Mutations in a nanobody designed against protein dpnD

The target was protein dpnD from Arcobacteraceae, possibly a single domain of it.

Target sequence: MYNQAELSILYELQEVNVKEADIEYILNRVKNRLSEKNVDIELEKIGYPKIFTSDYESQEEYDSLDFE

Starting nanobody, numbered sequentially along the chain: QVQLQESGGGTVQPGGSLKLSCSAAPEKYVFIKKMGWFRQAPGQEREFVAGISIIDGGTYYADSVKGRFTISRDNAMNAVYLQMNSVKAEDTAVYYCAAAVRYRDDGLRVKDLYWGQGTQVTVSS

Predicted structure:
């Protein structure tokens, strides 16, 4: 059903106690356009705080690969 | 922790092609966000080569490899590939797989970066 990227998001949302029905709703809303930004947009629409902003707001293309 | 295993290194002629692979085995609740490749030639600093978001599929390349190298991911597995085409002598280096991860430590979402052991690529002229 879910690919590895979707499972990763699903598990991270479970870890921060997003309700299971809301996780299913969000993953359906972002079907075929999965990104951490799009997930945060859907989270905010239904009353959850954004949780992925540090993953996509960097201006340099490889900052996350240079976390030394 | 994440275990990273590179493969596919070897010797290739200038103008030839080679494909590198990297598989990741993350621990439970360690979430891989990006994977990529760095390289280091003797006497040189380690330099970024290519990266890919595991989540959205966006790709990133160093200027020196754009148009020649292609990074891709396997949607069914935690694996990425570096297709190296039109290789040059300057591409000779040890290539390291890297994974940028997130996990929670005492409620705080933290960043970390994991490295493979490296695989040698030699372009012989």
């Amino acid at each position: 059903m879910y690919n590895q990227a979707e499972l990763s998001i699903l598990y991270e949302l479970q870890e921060v106690n997003v309700k299971e029905a809301d996780i299913e709703y969000i993953l359906n809303r972002v079907k075929n356009r999965l990104s951490e930004k799009n997930v945060d947009i859907e989270l905010e629409k239904i009353g959850y705080p954004k949780i992925f902003t540090s993953d996509y707001e960097s201006q340099e293309e490889y900052d996350s690969l240079d976390f030394e | 922790q994440v275990q990273l295993q590179e493969s596919g290194g070897g010797t290739v002629q200038p103008g030839g092609s080679l494909k590198l692979s990297c598989s990741a085995a993350p621990e439970k609740y360690v979430f891989i966000k990006k994977m990529g490749w760095f390289r280091q030639a003797p006497g040189q600093e380690r330099e970024f080569v290519a990266g890919i978001s595991i989540i959205d599929g966006g790709t990133y390349y160093a200027d020196s490899v754009k148009g020649r190298f292609t990074i891709s991911r396997d949607n069914a597995m935690n694996a990425v590939y570096l297709q190296m085409n039109s290789v040059k002598a300057e591409d000779t280096a040890v290539y390291y797989c890297a994974a940028a991860v997130r996990y929670r430590d005492d409620g705080l979402r933290v960043k970390d970066l994991y490295w493979g052991q490296g695989t040698q690529v030699t372009v012989s002229s």

All structures and effects were computed, and none was confirmed by experiment.

Design 1 changed R to M at position 109 in CDR3, where arginine formed salt bridges with target E12 and D55. The complex was predicted to form far less readily, and no reliable pose emerged. The starting binder probably depended on that charge pairing.

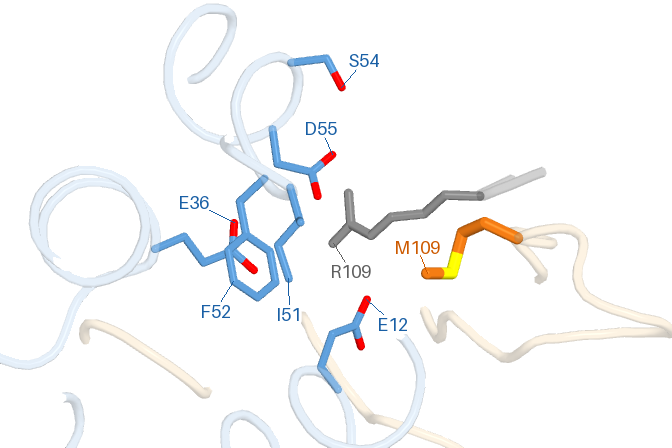
R to M at position 109 near target E12 and D55, with the old side chain gray, the new one orange and target residues blue. Throughout, dashed lines are the polar contacts of just the one model drawn; the discussion ignores those that don't recur across predictions.

Design 2 changed S to N at position 53 in CDR2, which had no persistent target contact. The predicted effect on binding was favorable, making this the running best. N53 also lacked a persistent contact, while binder K34 gained target L65 and binder F31 lost target E15. These contacts did not explain the gain.

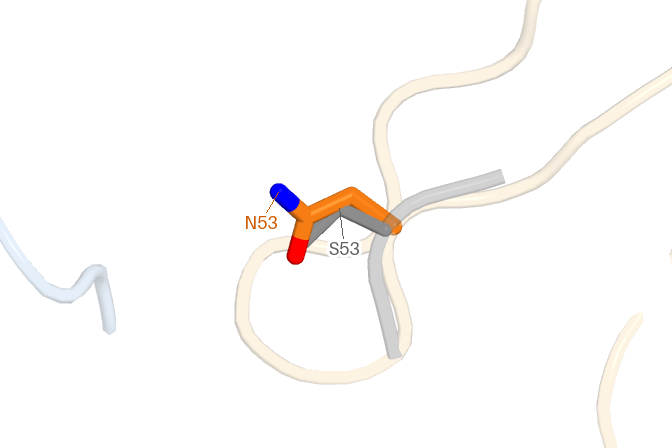
S to N at position 53, with no target residue near enough to show.

Design 3 changed Y to R at position 29 (CDR1), and R to Y at 104 and L to A at 113 (CDR3). Y29 had grazed target E15, R104 had contacted V16 and paired with E15, and L113 by then had no stable contact. Predicted binding improved, and all three were carried forward. R29 paired with E15, Y104 lay against E12, E15 and V16 and hydrogen-bonded to E12, and A113 met F67. Together they may have covered this helix better while preserving a positive partner for E15.

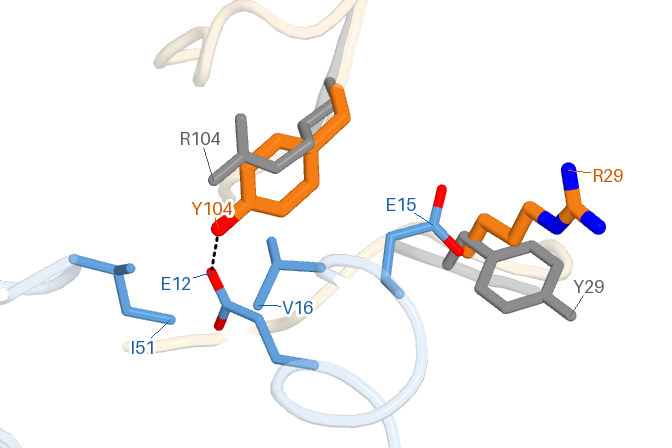
R to Y at position 104 and Y to R at 29, near target E12, E15 and V16.

Design 4 changed Y to R at position 104, D to R at 105 and A to P at 113. Y104 had covered target E12, E15 and V16, D105 had no regular partner, and A113 had touched F67. In our computational screen, this was predicted to weaken binding greatly. The pose shifted: R105 reached V16 and I51 and P113 kept F67, but R104 and R29 disengaged, suggesting a loosened hold on the helix.

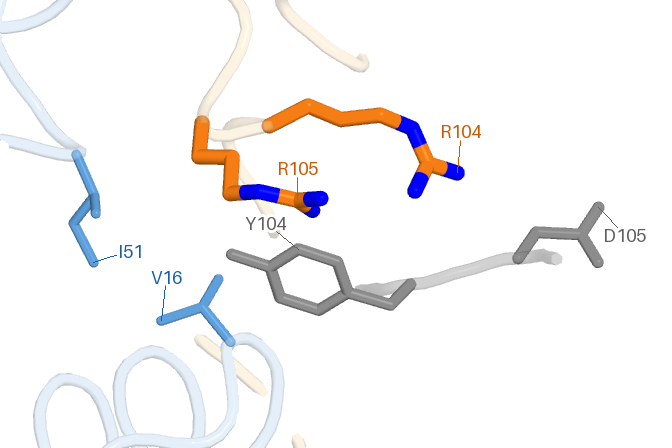
Y to R at position 104 and D to R at 105 near target V16 and I51, with the old binder superimposed on the new pose.

Design 5 changed K to F at position 33 (CDR1), I to V at 54 (CDR2) and R to K at 109. K33 had paired with target E12, I54 had grazed A5, and R109 had contacted F52 and bridged E12 and D55. The modelled complex formed about as readily, so the running best stood. F33 met D55 and D66, while K109 kept D55 and hydrogen-bonded to the I51 and F52 backbone. Binder R102 picked up E12 and E36, perhaps compensating.

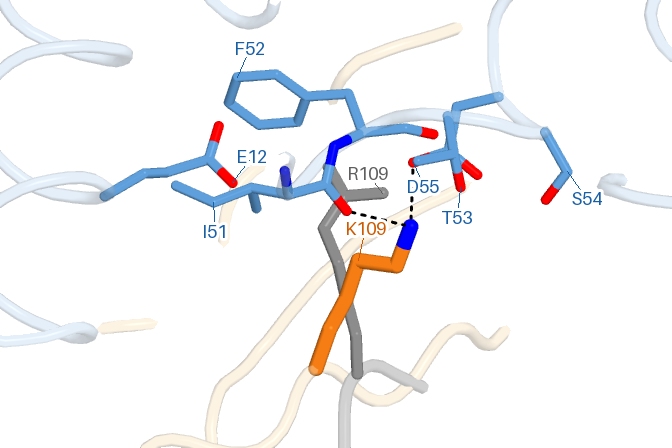
R to K at position 109, near target E12, I51, F52 and D55.

Design 6 changed the same residues, with the same original contacts: K to N at position 33, I to L at 54 and R to M at 109. The computed effect favored binding, and this became the running best. N33 and L54 made only faint contacts, and M109 rested on target F52. Binder R102 gained salt bridges to E12 and E36, and binder K34 one to D55. This handover may explain why methionine was tolerated here, unlike in design 1.

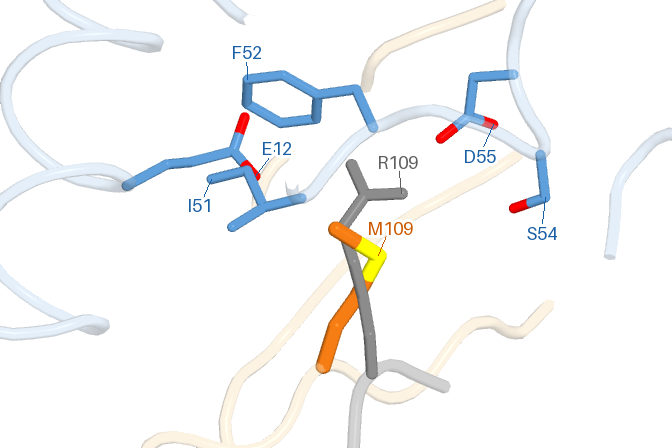
R to M at position 109, near target E12, F52 and D55.

Design 7 changed R to M at position 29, Y to M at 104 and K to Y at 111 (CDR3). R29 had paired with target E15, Y104 had hydrogen-bonded to E12, and K111 had engaged S54 and D55. Predicted binding deteriorated sharply against the running best. M29 met Y11, M104 kept only E15 and V16, and Y111 hydrogen-bonded to S54 and D55. Losing two salt bridges and contact with E12 plausibly contributed.

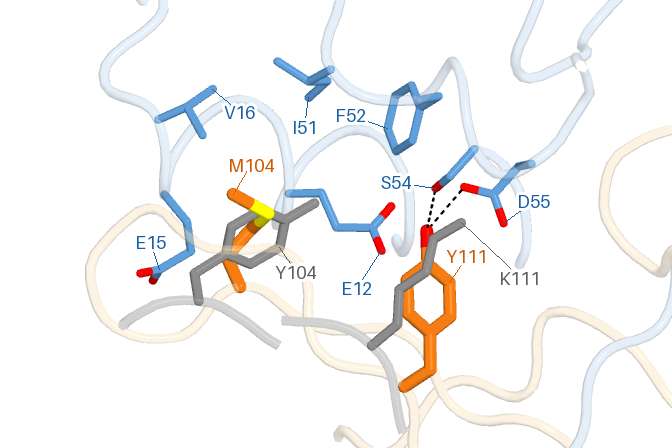
Y to M at position 104 and K to Y at 111, near target E12, E15, V16, S54 and D55.

Design 8 changed F to N at position 31 (CDR1), I to V at 55 (CDR2) and A to N at 99 (CDR3). F31 had lain against target Y11, E12 and E15, I55 against I9, L34, S35 and E36, and A99 had brushed F67. The screen predicted much weaker binding. No dependable pose was found, possibly because two hydrophobic contacts shrank at once.

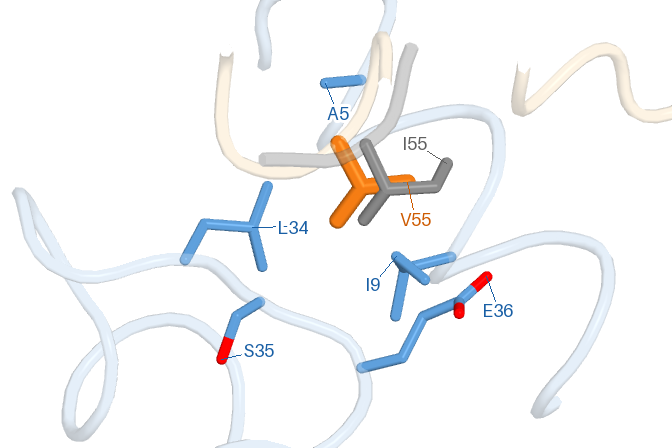
I to V at position 55, near target I9, L34, S35 and E36.

Design 9 changed F to Y at position 31, D to A at 56 (CDR2) and Y to F at 104. Both rings had rested on the target helix bearing E12, and D56 had touched S35 near the like-charged E36. The complex was expected to form far less readily. Its pose was uncertain, hinting that even hydroxyl groups mattered, although the alanine could also have been responsible.

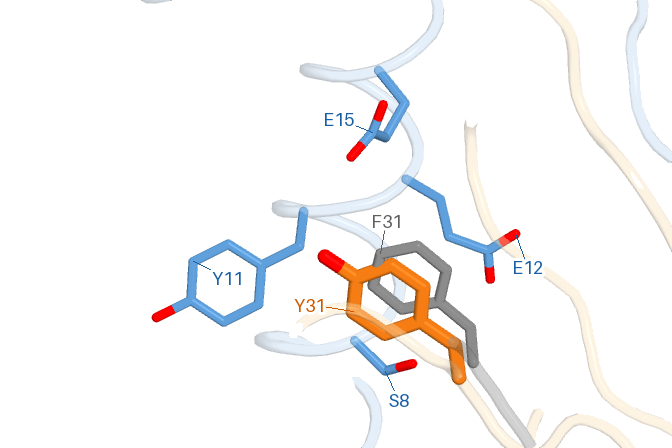
F to Y at position 31, superimposed on the earlier pose near target Y11, E12 and E15.

Design 10 changed N to H at position 33, M to F at 35 (CDR1) and D to V at 56. N33 had grazed target E36 and D55, M35 had grazed Y62 and F67, and D56 had touched S35. The predicted effect was strongly unfavorable. H33 and F35 remained peripheral and V56 kept S35, but binder K34, N53 and I55 lost D55, E36 and S35, respectively. The bulkier residues may have disturbed their neighbors.

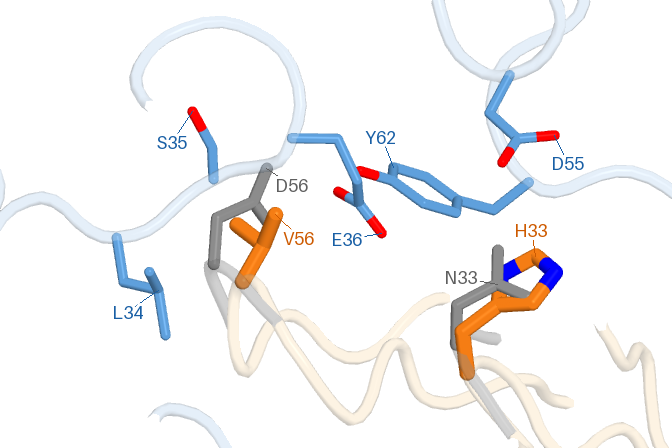
D to V at position 56 and N to H at 33, near target S35, E36 and D55.

Design 11 changed G to Y at position 51 (CDR2), R to I at 102 (CDR3) and Y to N at 104. G51 had brushed target Y62, R102 had contacted F52 and bridged E12, E36 and D55, and Y104 had covered E12, E15 and V16. Computed binding fell far below the running best, with no credible pose. Removing the charge shared by three acidic residues was one likely cause.

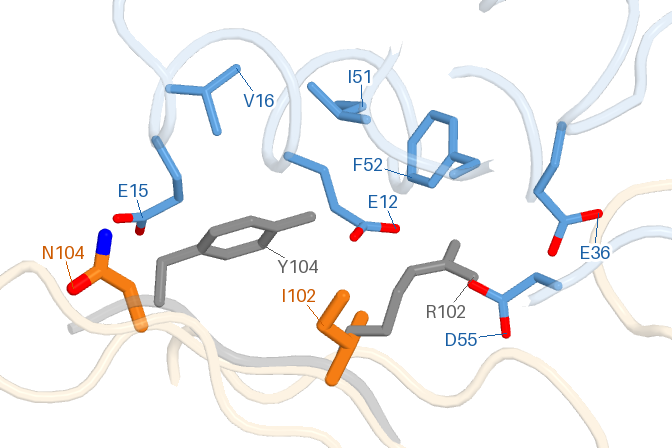
R to I at position 102 and Y to N at 104, superimposed on the earlier pose near target E12, E15, E36 and D55.

Design 12 changed D to S at position 56, M to R at 109 and A to L at 113, which had touched target S35, F52 and F67, respectively. Our screen predicted weaker binding. S56 kept S35, L113 reached F67 and E68, and R109 traded packing on F52 for I51, S54 and D55. Binder K34 lost D55, so the arginine may merely have displaced an existing partner.

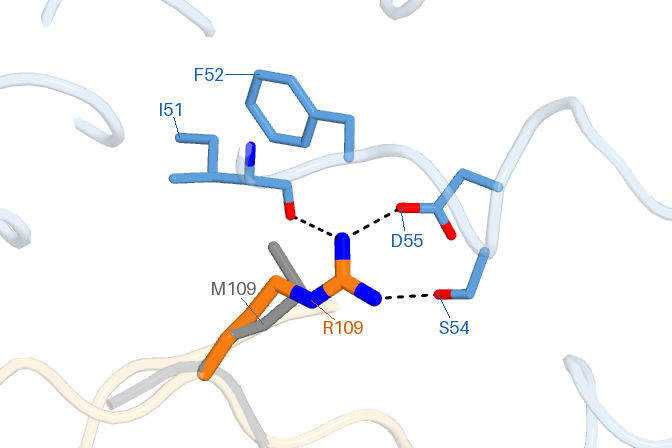
M to R at position 109, near target I51, F52, S54 and D55.

Design 13 changed Y to R at position 104, D to G at 106 and M to R at 109. Y104 had spanned target E12, E15 and V16, D106 had no lasting contact, and M109 had touched F52. The modelled complex formed much less readily. R109 kept F52 and took D55 from binder K34, while R104 retained only E15. Added positive charge apparently could not replace the tyrosine's broader contact.

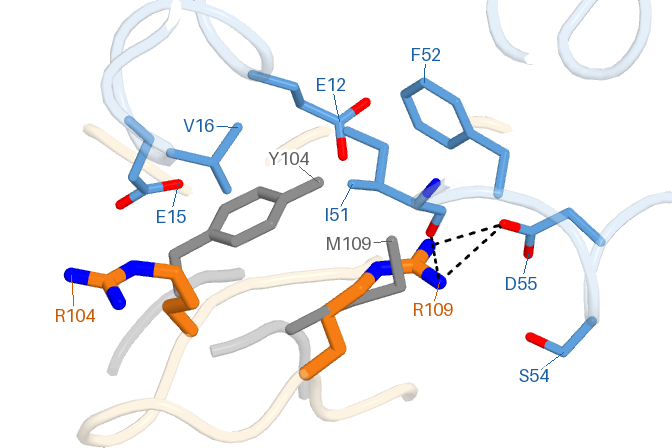
Y to R at position 104 and M to R at 109, near target E12, E15, V16, F52 and D55.

Design 14 changed K to M at position 34 in CDR1, where lysine paired with target D55 and lay against Y62 and F67. The predicted effect on binding was unfavorable. M34 touched Q59, L65 and F67 but left D55 and Y62, suggesting that lysine's combination of charged tip and nonpolar stem fitted better.

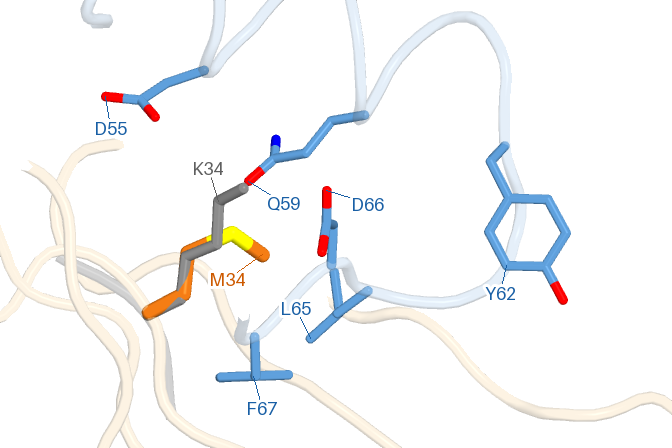
K to M at position 34, near target D55, Q59, Y62, L65 and F67.

Design 15 changed F to M at position 31, Y to F at 60 (CDR2) and R to Y at 102. F31 had contacted target Y11, E12 and E15, Y60 had touched Y62, and R102 had bridged E12, E36 and D55. Predicted binding dropped steeply from the running best, and no trustworthy pose resulted. Losing the F31 ring, the R102 charge or both could account for this.

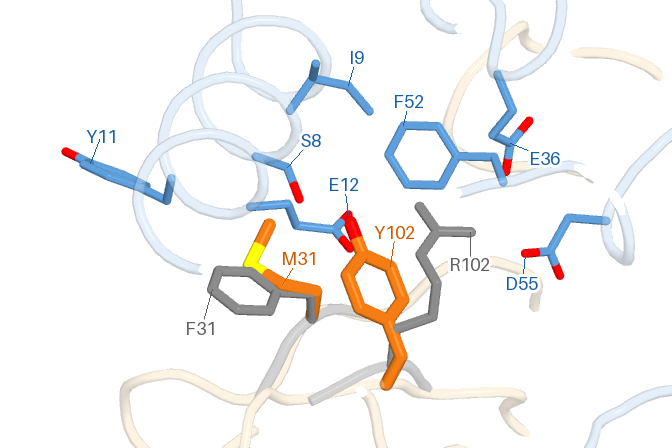
R to Y at position 102 and F to M at 31, superimposed on the earlier pose near target Y11, E12, E36 and D55.

Design 16 changed G to T at position 51, where glycine had brushed target Y62. The screen predicted essentially unchanged binding, and the mutation was not kept. T51 met F67 while binder K34 lost its D55 salt bridge. Either these changes offset each other or that bridge alone mattered little.

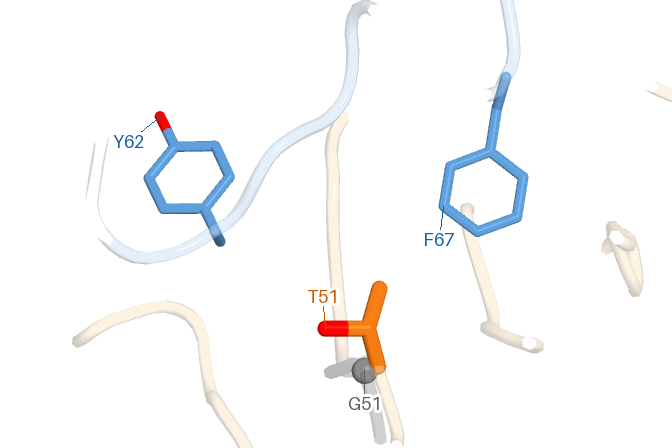
G to T at position 51, near target Y62 and F67.

Design 6 was the overall best, with a confidently modelled interface and far better predicted binding than the start. It carried R29, N33, N53, L54, Y104, M109 and A113.

Final sequence: QVQLQESGGGTVQPGGSLKLSCSAAPEKRVFINKMGWFRQAPGQEREFVAGINLIDGGTYYADSVKGRFTISRDNAMNAVYLQMNSVKAEDTAVYYCAAAVRYYDDGLMVKDAYWGQGTQVTVSS

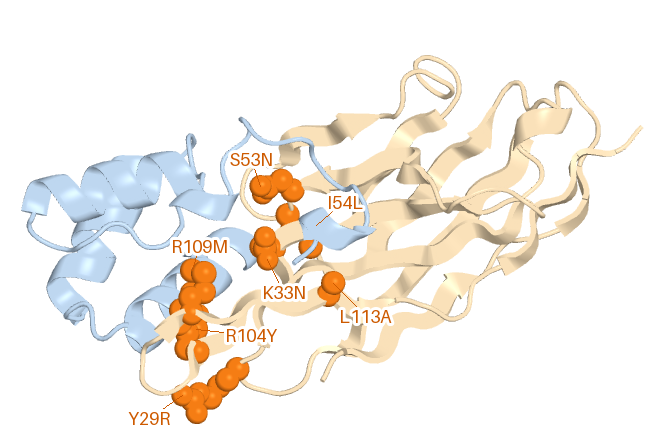
The final complex, with the target pale blue, the binder pale orange and mutated side chains as orange spheres.

Overall, the predictions favored well-placed positive side chains against this acidic target: binder R102 among E12, E36 and D55, R29 at E15, and K34 and K111 at D55. They favored aromatic F31 and Y104 along the helix from Y11 to V16, hydrophobic I55 against I9 and L34, and polar N53, which ultimately hydrogen-bonded to E36. M109 suited target F52 once other residues supplied the charge, while binder F38, F48, Y60 and alanines 98, 100 and 113 covered target Y62 and F67.

The predictions argued against replacing F31, R102 or Y104, although those were only changed alongside other residues, and against methionine at 34. Neither restoring arginine at 104 or 109 nor removing the charge of D56 improved predicted binding in the combinations tried.